The starting design is an antibody Fv that finds no dependable modelled position on its target, a translation elongation factor EFTu-like domain-containing protein from Mycobacteriaceae. Every structure here is computed, and every binding outcome is inferred from those structures rather than measured.

The target sequence: MFSMPIDDVFYIKGRGVVATGTIAEGSLRVGDQVWIGDRATVVDGIESFRKRRDEASVGDTIGVLFRSLTKAEVDPGAVLTGERGEDRGATFRL

The starting design: VH: EVQLVQSGAEVKKPGESLKISCKGSGYDFDKSSLGWVRQMPGKGLEWMGMIQPYYSETRYSPSFQGQVTISADKSITTAYLQWSSLKASDTAMYYCARKIAWSGGKASMPWGQGTLVTVSS VL: DIVMTQTPLSSPVTLGQPASISCRSSQSLVGSQGETHLSWLQQRPGQPPRLLIYKVSDRASGVPDRFSGSGAGTDFTLKISRVEAEDVGVYYCMQYLGGLYTFGGGTKVEIK

Computed backbone of the complex, before any changes:
Amino acid sequence: MFSMPIDDVFYIKGRGVVATGTIAEGSLRVGDQVWIGDRATVVDGIESFRKRRDEASVGDTIGVLFRSLTKAEVDPGAVLTGERGEDRGATFRL
Amino acid sequence: EVQLVQSGAEVKKPGESLKISCKGSGYDFDKSSLGWVRQMPGKGLEWMGMIQPYYSETRYSPSFQGQVTISADKSITTAYLQWSSLKASDTAMYYCARKIAWSGGKASMPWGQGTLVTVSS
Amino acid sequence: DIVMTQTPLSSPVTLGQPASISCRSSQSLVGSQGETHLSWLQQRPGQPPRLLIYKVSDRASGVPDRFSGSGAGTDFTLKISRVEAEDVGVYYCMQYLGGLYTFGGGTKVEIK
Repeated sequence: MFSMPIDDVFYIKGRGVVATGTIAEGSLRVGDQVWIGDRATVVDGIESFRKRRDEASVGDTIGVLFRSLTKAEVDPGAVLTGERGEDRGATFRL
Repeated sequence: EVQLVQSGAEVKKPGESLKISCKGSGYDFDKSSLGWVRQMPGKGLEWMGMIQPYYSETRYSPSFQGQVTISADKSITTAYLQWSSLKASDTAMYYCARKIAWSGGKASMPWGQGTLVTVSS
Repeated sequence: DIVMTQTPLSSPVTLGQPASISCRSSQSLVGSQGETHLSWLQQRPGQPPRLLIYKVSDRASGVPDRFSGSGAGTDFTLKISRVEAEDVGVYYCMQYLGGLYTFGGGTKVEIK
């Protein structure tokens, strides 16, 4: 299943929030639903040295674009995953 | 193997300009952020600022904003730290370091060997 | 800015005895997924710093298991279970939660 530890986070004027990292498992495509803990979001773009990528796979170092997040909603050291994460001790179903 | 190789030691006079370098190899220079750290003689570490070369994003710690310029040349995988007018208080060891990143389930944070800058009249 | 405060400033120890270093942050270092963004660096005499511990307690590659980190929230500890001659140097805590890192003032470990 997809996972990418996030190395750094930037807000890029005119684009949105970008999380950079190296894919640890699986693959990623533009339009995929992904998770940061229990927060779902959608991949709005994938940026690499070559630009214009629709997908990426294990070992690729990329920037992942999110148009629907703020910088406060993602931080370095978090893990982008293809599955919902566990609740952080919250009650079941919130 | 990730390496950060810095330019050699400098002896300067107050008022002179200076640009020191940090060349990265063994990783994707463009997609990793790189920071500069000052260590004054006998003192601790101070994060000066950083650059993300692909996005041309620089950030400076408040006490260094306006005091130095951080830049990079992606074509030769090199970052720079620059003063327009050195002061004696700029005498220090300067390190470059890549920000923490994850690979193979482990974090790493490579450091350069340091550049000693001595500013004296 | 997140301020990092270390104690003690100096920790002279007898070879083979433990050392303990404290670090306190001015605010929580817990990130959005509940992980704590606290690391420890080691700087041996005449050398650049190196990453020793990340995520409070995870050892970087090549770091011996006599080094251990612990803590939560704003209070953190680095322990060396049996100090060896090669452990002499200055140890720094560092937060990496923000976009700009900050360091503790450093703790010098030396053999007495």

Residues are numbered sequentially along each chain. Each variant is made from, and compared with, the best design so far, called the baseline.

Heavy-chain D30L with K99Y is flagged as probably looser in predicted binding than the baseline. An acid in CDR-H1 and a base in CDR-H3 give way to uncharged side chains. Neither design docks convincingly, so contacts cannot explain the result, and the edits are dropped.

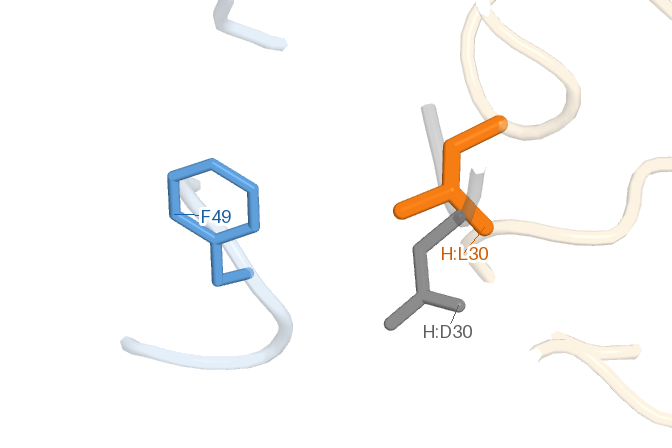
Heavy-chain D30L near target Phe49, with the old side chain gray, the new one orange and the target residue blue. Here and below, any dashes link polar atoms that lie close in one sampled model; the discussion ignores those that don't recur across predictions.

In terms of predicted binding, heavy-chain K31L with S33L is a step backward. Two polar CDR-H1 side chains become hydrophobic, but the placement remains too uncertain to say what they meet. The baseline stands.

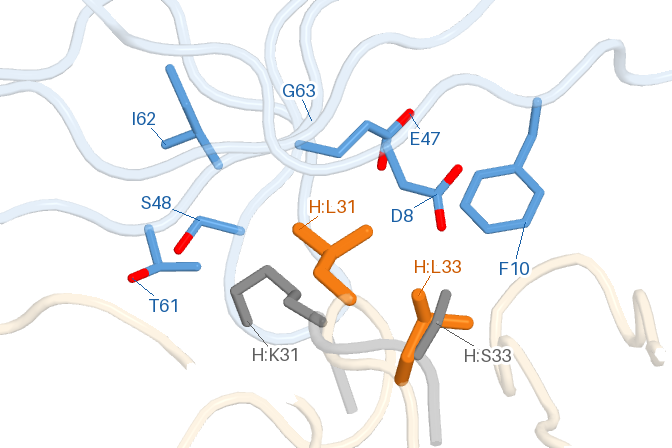
Heavy-chain K31L and S33L with target Asp8, Phe10, Glu47 and Thr61.

Checked in silico, heavy-chain D28Y with light-chain L97I looks like a downgrade. One edit puts a ring in place of a CDR-H1 acid, and the other shifts a branch point in CDR-L3. With no reliable pose, the cause is unclear. Neither is kept.

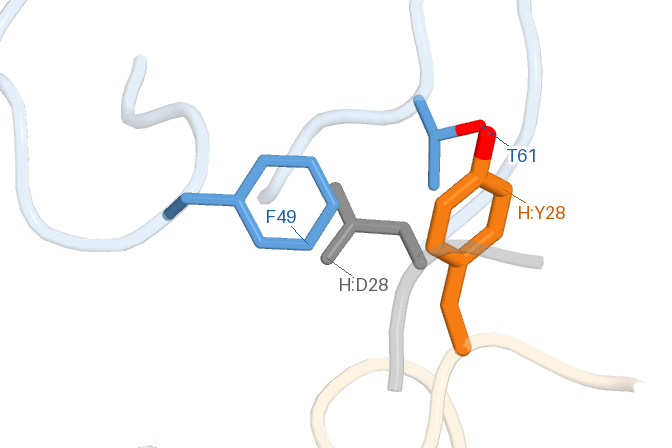
Heavy-chain D28Y beside target Phe49 and Thr61.

Heavy-chain Q52W with W102K is predicted to be probably looser than the baseline. CDR-H2 gains an indole while CDR-H3 trades one for a positive charge. Again there is no trustworthy interface to interpret, and the starting design remains in place.

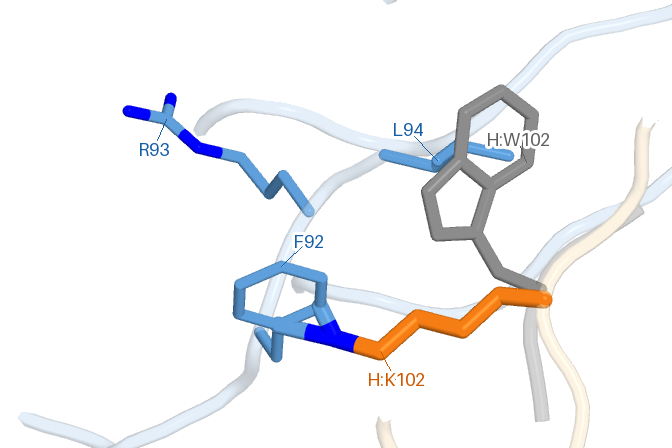
Heavy-chain W102K near target Phe92, Arg93 and Leu94, with the old binder laid onto the new pose.

For modelled binding, heavy-chain K31Y with light-chain S32M is a large improvement. The Fv now takes a definite position. In CDR-H1, Tyr31 lies against target Ser48 and Thr61 and hydrogen-bonds to the backbone of target Arg50. In CDR-L1, Met32 rests on target Glu73, while its backbone bonds to target Asp75.

Tyrosine offers a rigid face with a polar tip, and methionine more nonpolar surface than serine, so the pair may anchor both chains at once. Their contributions cannot be separated, and both enter the baseline.

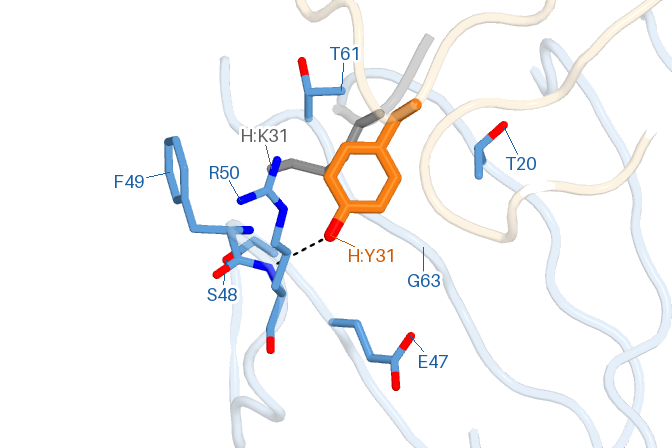
Heavy-chain K31Y among target Thr20, Glu47, Ser48, Arg50 and Thr61.

On computation, heavy-chain W102F with light-chain Q33G looks like a severe downgrade. Trp102 in CDR-H3 covers target Asp7 and Gly77 and makes a backbone hydrogen bond to that aspartate, whereas Phe102 meets only target Pro5. Gln33 in CDR-L1 fits against target Ile36, Asp75 and Ala78 and bonds to the backbones of target Glu73 and Asp75. Glycine merely grazes target Ala78. Light-chain Met32 picks up target Ile36 and Asp75, apparently too little to repair two weakened sites, and both edits are discarded.

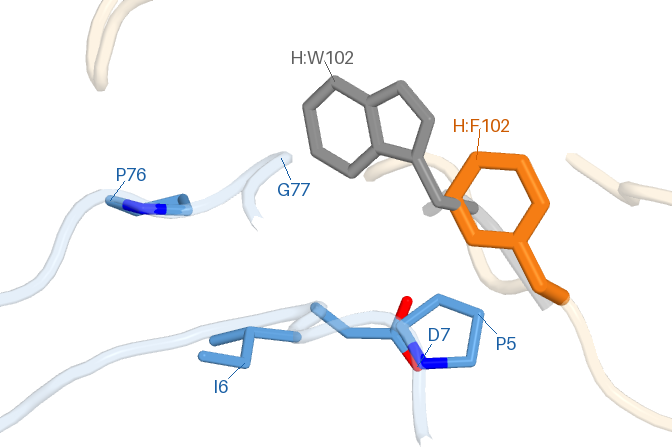
Heavy-chain W102F with target Pro5, Ile6, Asp7, Pro76 and Gly77.

Heavy-chain Y55W with light-chain G31H is flagged in prediction as probably far looser. In the baseline, Tyr55 of CDR-H2 sits on target Phe10, Ile12 and Val18 and hydrogen-bonds to target Glu47, while Gly31 of CDR-L1 just brushes target Asp75. The variant has no settled pose. Both replacements are larger, so crowding is possible, though no contacts confirm it. The baseline is unchanged.

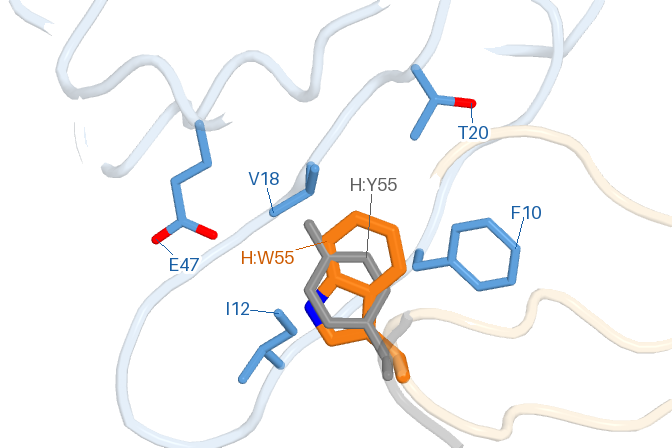
Heavy-chain Y55W beside target Phe10, Ile12, Val18 and Glu47.

In terms of expected binding, heavy-chain Q52H with W102F is a step backward. His52 retains the glutamine's contact with target Phe10. Phe102 here keeps the backbone bond to target Asp7 and lies on target Pro76 and Gly77, but no longer packs against the aspartate. Heavy-chain Ser103 gains a bond to the backbone of target Thr22. Both Phe102 variants fare worse, suggesting that the broader indole fits better, although each carries a second edit. Neither change is adopted.

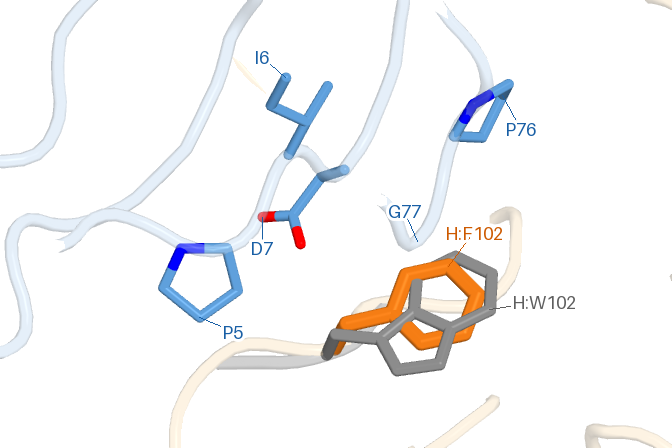
Heavy-chain W102F shown against target Asp7, Pro76 and Gly77.

Checked in silico, heavy-chain D28N with light-chain G31L looks like a major downgrade. Asn28 touches target Thr61 as the aspartate does, and Leu31 makes fuller contact with target Asp75 than glycine. Elsewhere, light-chain Lys55 gains a bond to the backbone of target Gly77, but heavy-chain Tyr31 loses its bond to target Arg50, heavy-chain Glu57 leaves target Phe10, and light-chain Met32 leaves target Glu73. The added bulk may shift the Fv off better contacts. Both edits are dropped.

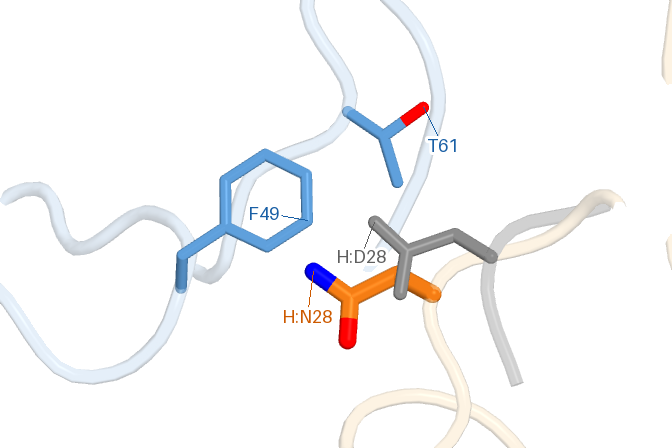
Heavy-chain D28N near target Phe49 and Thr61.

Heavy-chain K99Y with light-chain H37Y is probably indistinguishable from the baseline in predicted binding. Tyr99 replaces a salt bridge to target Asp8 with packing, while heavy-chain Arg59 forms a new bridge to that acid. In CDR-L1, Tyr37 exchanges histidine's bond to the backbone of target Pro76 for one to target Asp75, and spreads onto target Pro76 and Gly77. Gains and losses seem to cancel, and the baseline stays.

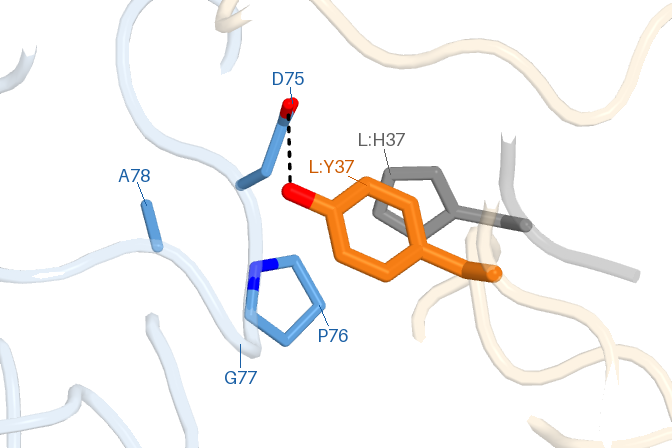
Light-chain H37Y along target Asp75, Pro76, Gly77 and Ala78.

For computed binding, heavy-chain Q52F with light-chain G31Y is a long step backward. Gln52 adjoins target Phe10 and Gly31 lies at the edge of target Asp75, but with rings at both positions the Fv loses its defined placement, and neither is kept. Histidine, leucine and tyrosine at light-chain position 31 all accompany large losses. This suggests little room there, though none is tested alone.

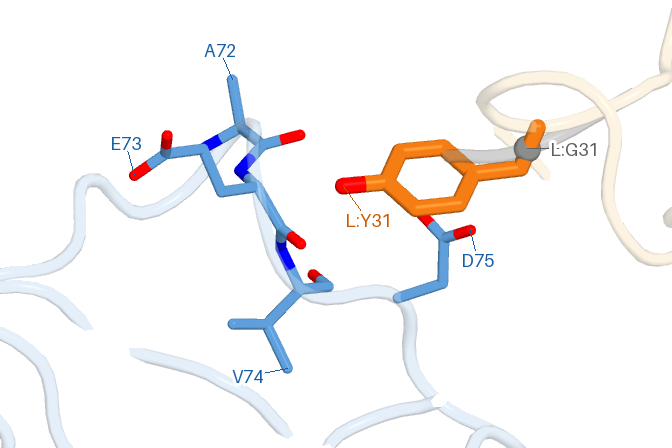
Light-chain G31Y near target Ala72, Glu73, Val74 and Asp75, with the variant laid onto the earlier design's pose.

When modelled, heavy-chain Y55A with light-chain H37Y looks like a major upgrade. Ala55 keeps contact with target Phe10 but gives up target Ile12, Val18 and the bond to Glu47. Tyr37 preserves histidine's contact with target Asp75 and its bond to the backbone of target Pro76, and adds packing on that proline.

The heavy chain also resettles. Its Ser33 backbone and Gln52 now hydrogen-bond to target Asp8, and its Tyr54 reaches target Phe10. Meanwhile its Tyr31 releases target Ser48 and Arg50, and its Glu57 leaves target Phe10. A smaller residue at position 55 may let its neighbours sit better, although neither edit is isolated. Both join the baseline.

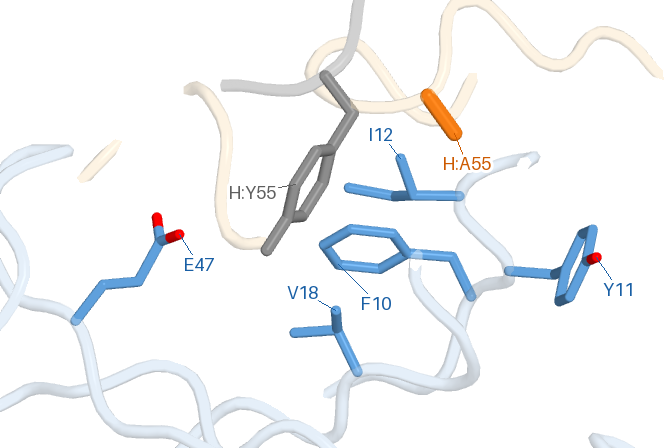
Heavy-chain Y55A with target Phe10, Tyr11, Ile12, Val18 and Glu47.

Heavy-chain D28T with light-chain K55M is flagged as probably no different in predicted binding. Position 28 stays marginal, trading a faint touch on target Phe49 for one on target Thr61. In CDR-L2, Met55 sits more firmly on target Gly77 than lysine does. Heavy-chain Tyr31 gains a bond to the backbone of target Phe49, but heavy-chain Ser103 loses its bonds to target Asp7 and Thr22. The exchange appears even and is not carried forward.

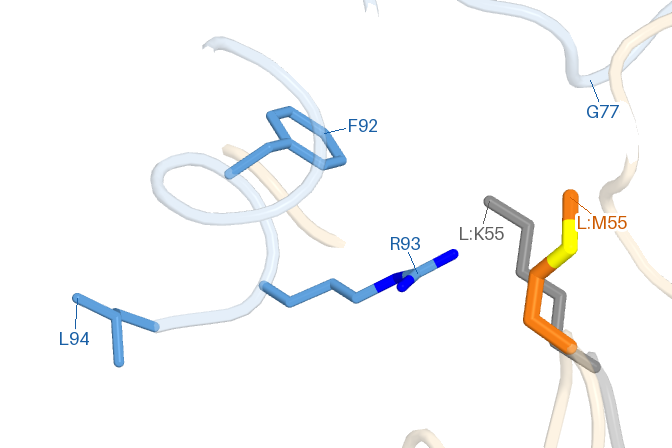
Light-chain K55M near target Gly77, Phe92, Arg93 and Leu94.

In terms of predicted binding, heavy-chain Q52V with Y54F is a large step backward. Both CDR-H2 positions keep their packing, Val52 on target Phe10 and Phe54 on target Phe10, Ile12 and Glu47. Their hydrogen bonds disappear: the amide's to target Asp8, and the hydroxyl's to target Arg15 and Glu47. Heavy-chain Ser33 also loses its backbone bond to target Asp8, though heavy-chain Lys99 regains a salt bridge there. Packing alone seems insufficient on a hydrophobic patch rimmed with charges, and the baseline stands.

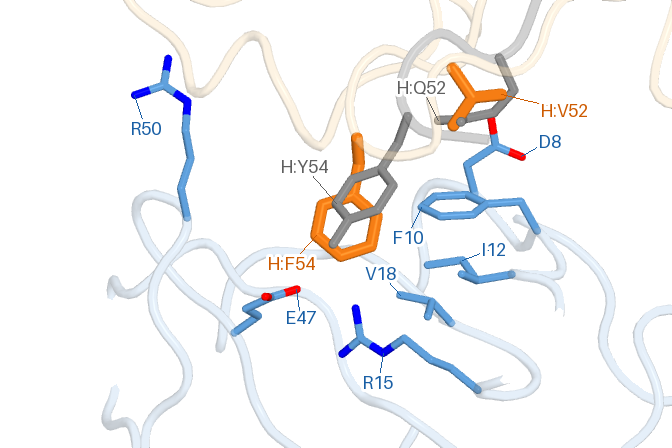
Heavy-chain Y54F and Q52V among target Asp8, Phe10, Ile12, Arg15 and Glu47.

Checked in silico, heavy-chain Q52V with S103H looks like a steep downgrade. Val52 again keeps target Phe10 and forfeits the bond to target Asp8. Ser103 in CDR-H3 bonds to target Asp7 and Thr22, whereas histidine only skims the threonine. A small hydroxyl plausibly fits where an imidazole cannot, but the valine could account for much of the loss. Both edits are set aside.

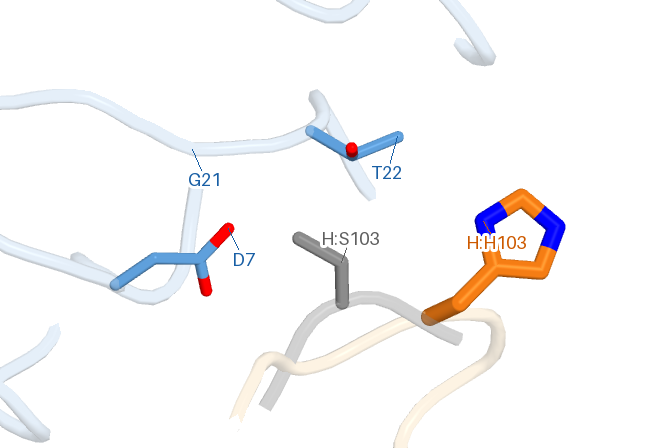
Heavy-chain S103H beside target Asp7, Gly21 and Thr22.

Heavy-chain Y31H with light-chain K55F is computed to be probably much looser than the baseline. Tyr31 lies across target Thr20, Thr61 and Ile62, bonding through its own backbone to Thr20 and through its side chain to the backbone of target Glu47. Lys55 scarcely reaches target Gly77 and Arg93. The variant cannot be placed reliably and is dropped. Losing the well-connected tyrosine is the likelier cause, though the phenylalanine may contribute.

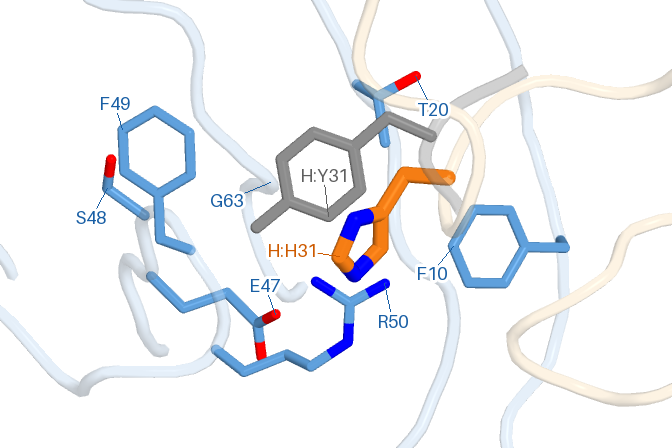
Heavy-chain Y31H near target Thr20, Glu47, Phe49 and Gly63, with the variant laid onto the earlier design's pose.

For modelled binding, heavy-chain I100L with G105L is a step backward. Before and after, these CDR-H3 positions make only glancing contact, with target Asp7 and Leu94 respectively. Between them, heavy-chain Trp102 exchanges target Pro76 for Pro5, and heavy-chain Ser103 loses its bonds to target Asp7. The edits may reshape the loop at a cost that new contacts, including a salt bridge from heavy-chain Lys99 to target Asp8, do not cover. Neither is retained.

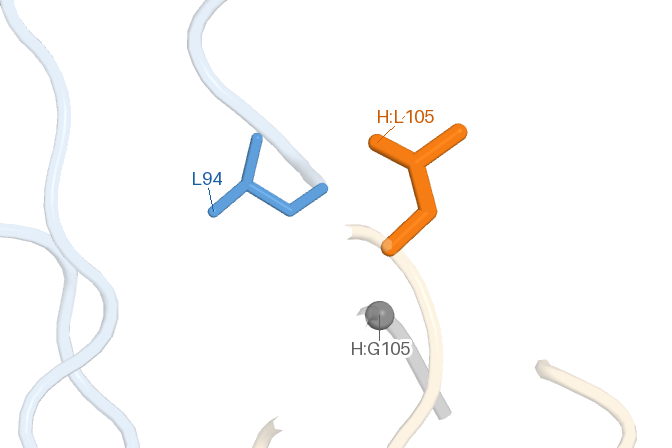
Heavy-chain G105L next to target Leu94.

On computation, heavy-chain D28Q with light-chain Y37H looks like an upgrade. Gln28 lightly touches target Thr61 as well as Phe49, and the restored His37 keeps target Asp75 while giving up the tyrosine's contacts with target Pro76. These local changes hardly explain the gain. Elsewhere, heavy-chain Tyr31 adds packing on target Glu47 and Gly63, and heavy-chain Arg98 forms a salt bridge with target Asp7, though heavy-chain Ala101 and light-chain Met32 each lose some packing. Removing a negative charge facing an acidic target may also help. Both edits are kept.

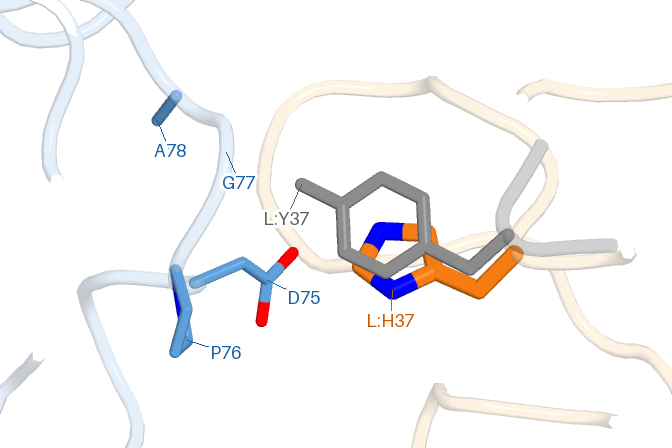
Light-chain Y37H with target Asp75, Pro76, Gly77 and Ala78.

This variant is the best of the series, with a confidently modelled interface and far better predicted binding than the start. It carries heavy-chain D28Q, K31Y and Y55A and light-chain S32M.

Its sequence: VH: EVQLVQSGAEVKKPGESLKISCKGSGYQFDYSSLGWVRQMPGKGLEWMGMIQPYASETRYSPSFQGQVTISADKSITTAYLQWSSLKASDTAMYYCARKIAWSGGKASMPWGQGTLVTVSS VL: DIVMTQTPLSSPVTLGQPASISCRSSQSLVGMQGETHLSWLQQRPGQPPRLLIYKVSDRASGVPDRFSGSGAGTDFTLKISRVEAEDVGVYYCMQYLGGLYTFGGGTKVEIK

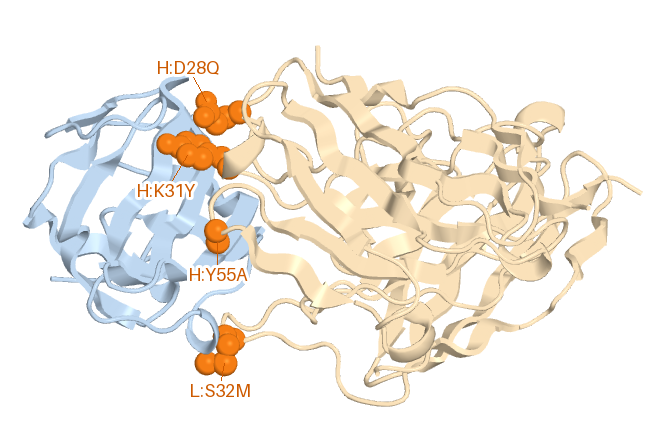
The whole final complex, with the target pale blue, the binder pale orange and side chains that differ from the start as orange spheres.

The predictions favor a binder that gives this target's acids polar partners while covering the surfaces beside them. On the heavy chain, that means tyrosine at 31 across target Thr20, Glu47 and Thr61 to Gly63, and tryptophan at 102 across target Ile6, Asp7, Pro76 and Gly77. Heavy-chain Arg98 and Ser103 engage target Asp7, while heavy-chain Ser33 and Gln52 hydrogen-bond to target Asp8. Around target Phe10, the preferred arrangement is heavy-chain Tyr54, with its hydroxyl on target Glu47, beside a small residue at 55. Heavy-chain Asp30 and Glu57 add salt bridges to target Arg50 and Lys71. On the light chain, nonpolar Met32, the amide of Gln33 and a ring at 37 hold the stretch around target Glu73 and Asp75.

The predictions disfavor bulk at light-chain 31 or heavy-chain 55 and 103, smaller rings at heavy-chain 31 and 102, and the removal of hydrogen-bonding groups from heavy-chain 52 and 54 or light-chain 33. Because the edits all come in pairs, each preference for a single position remains an inference.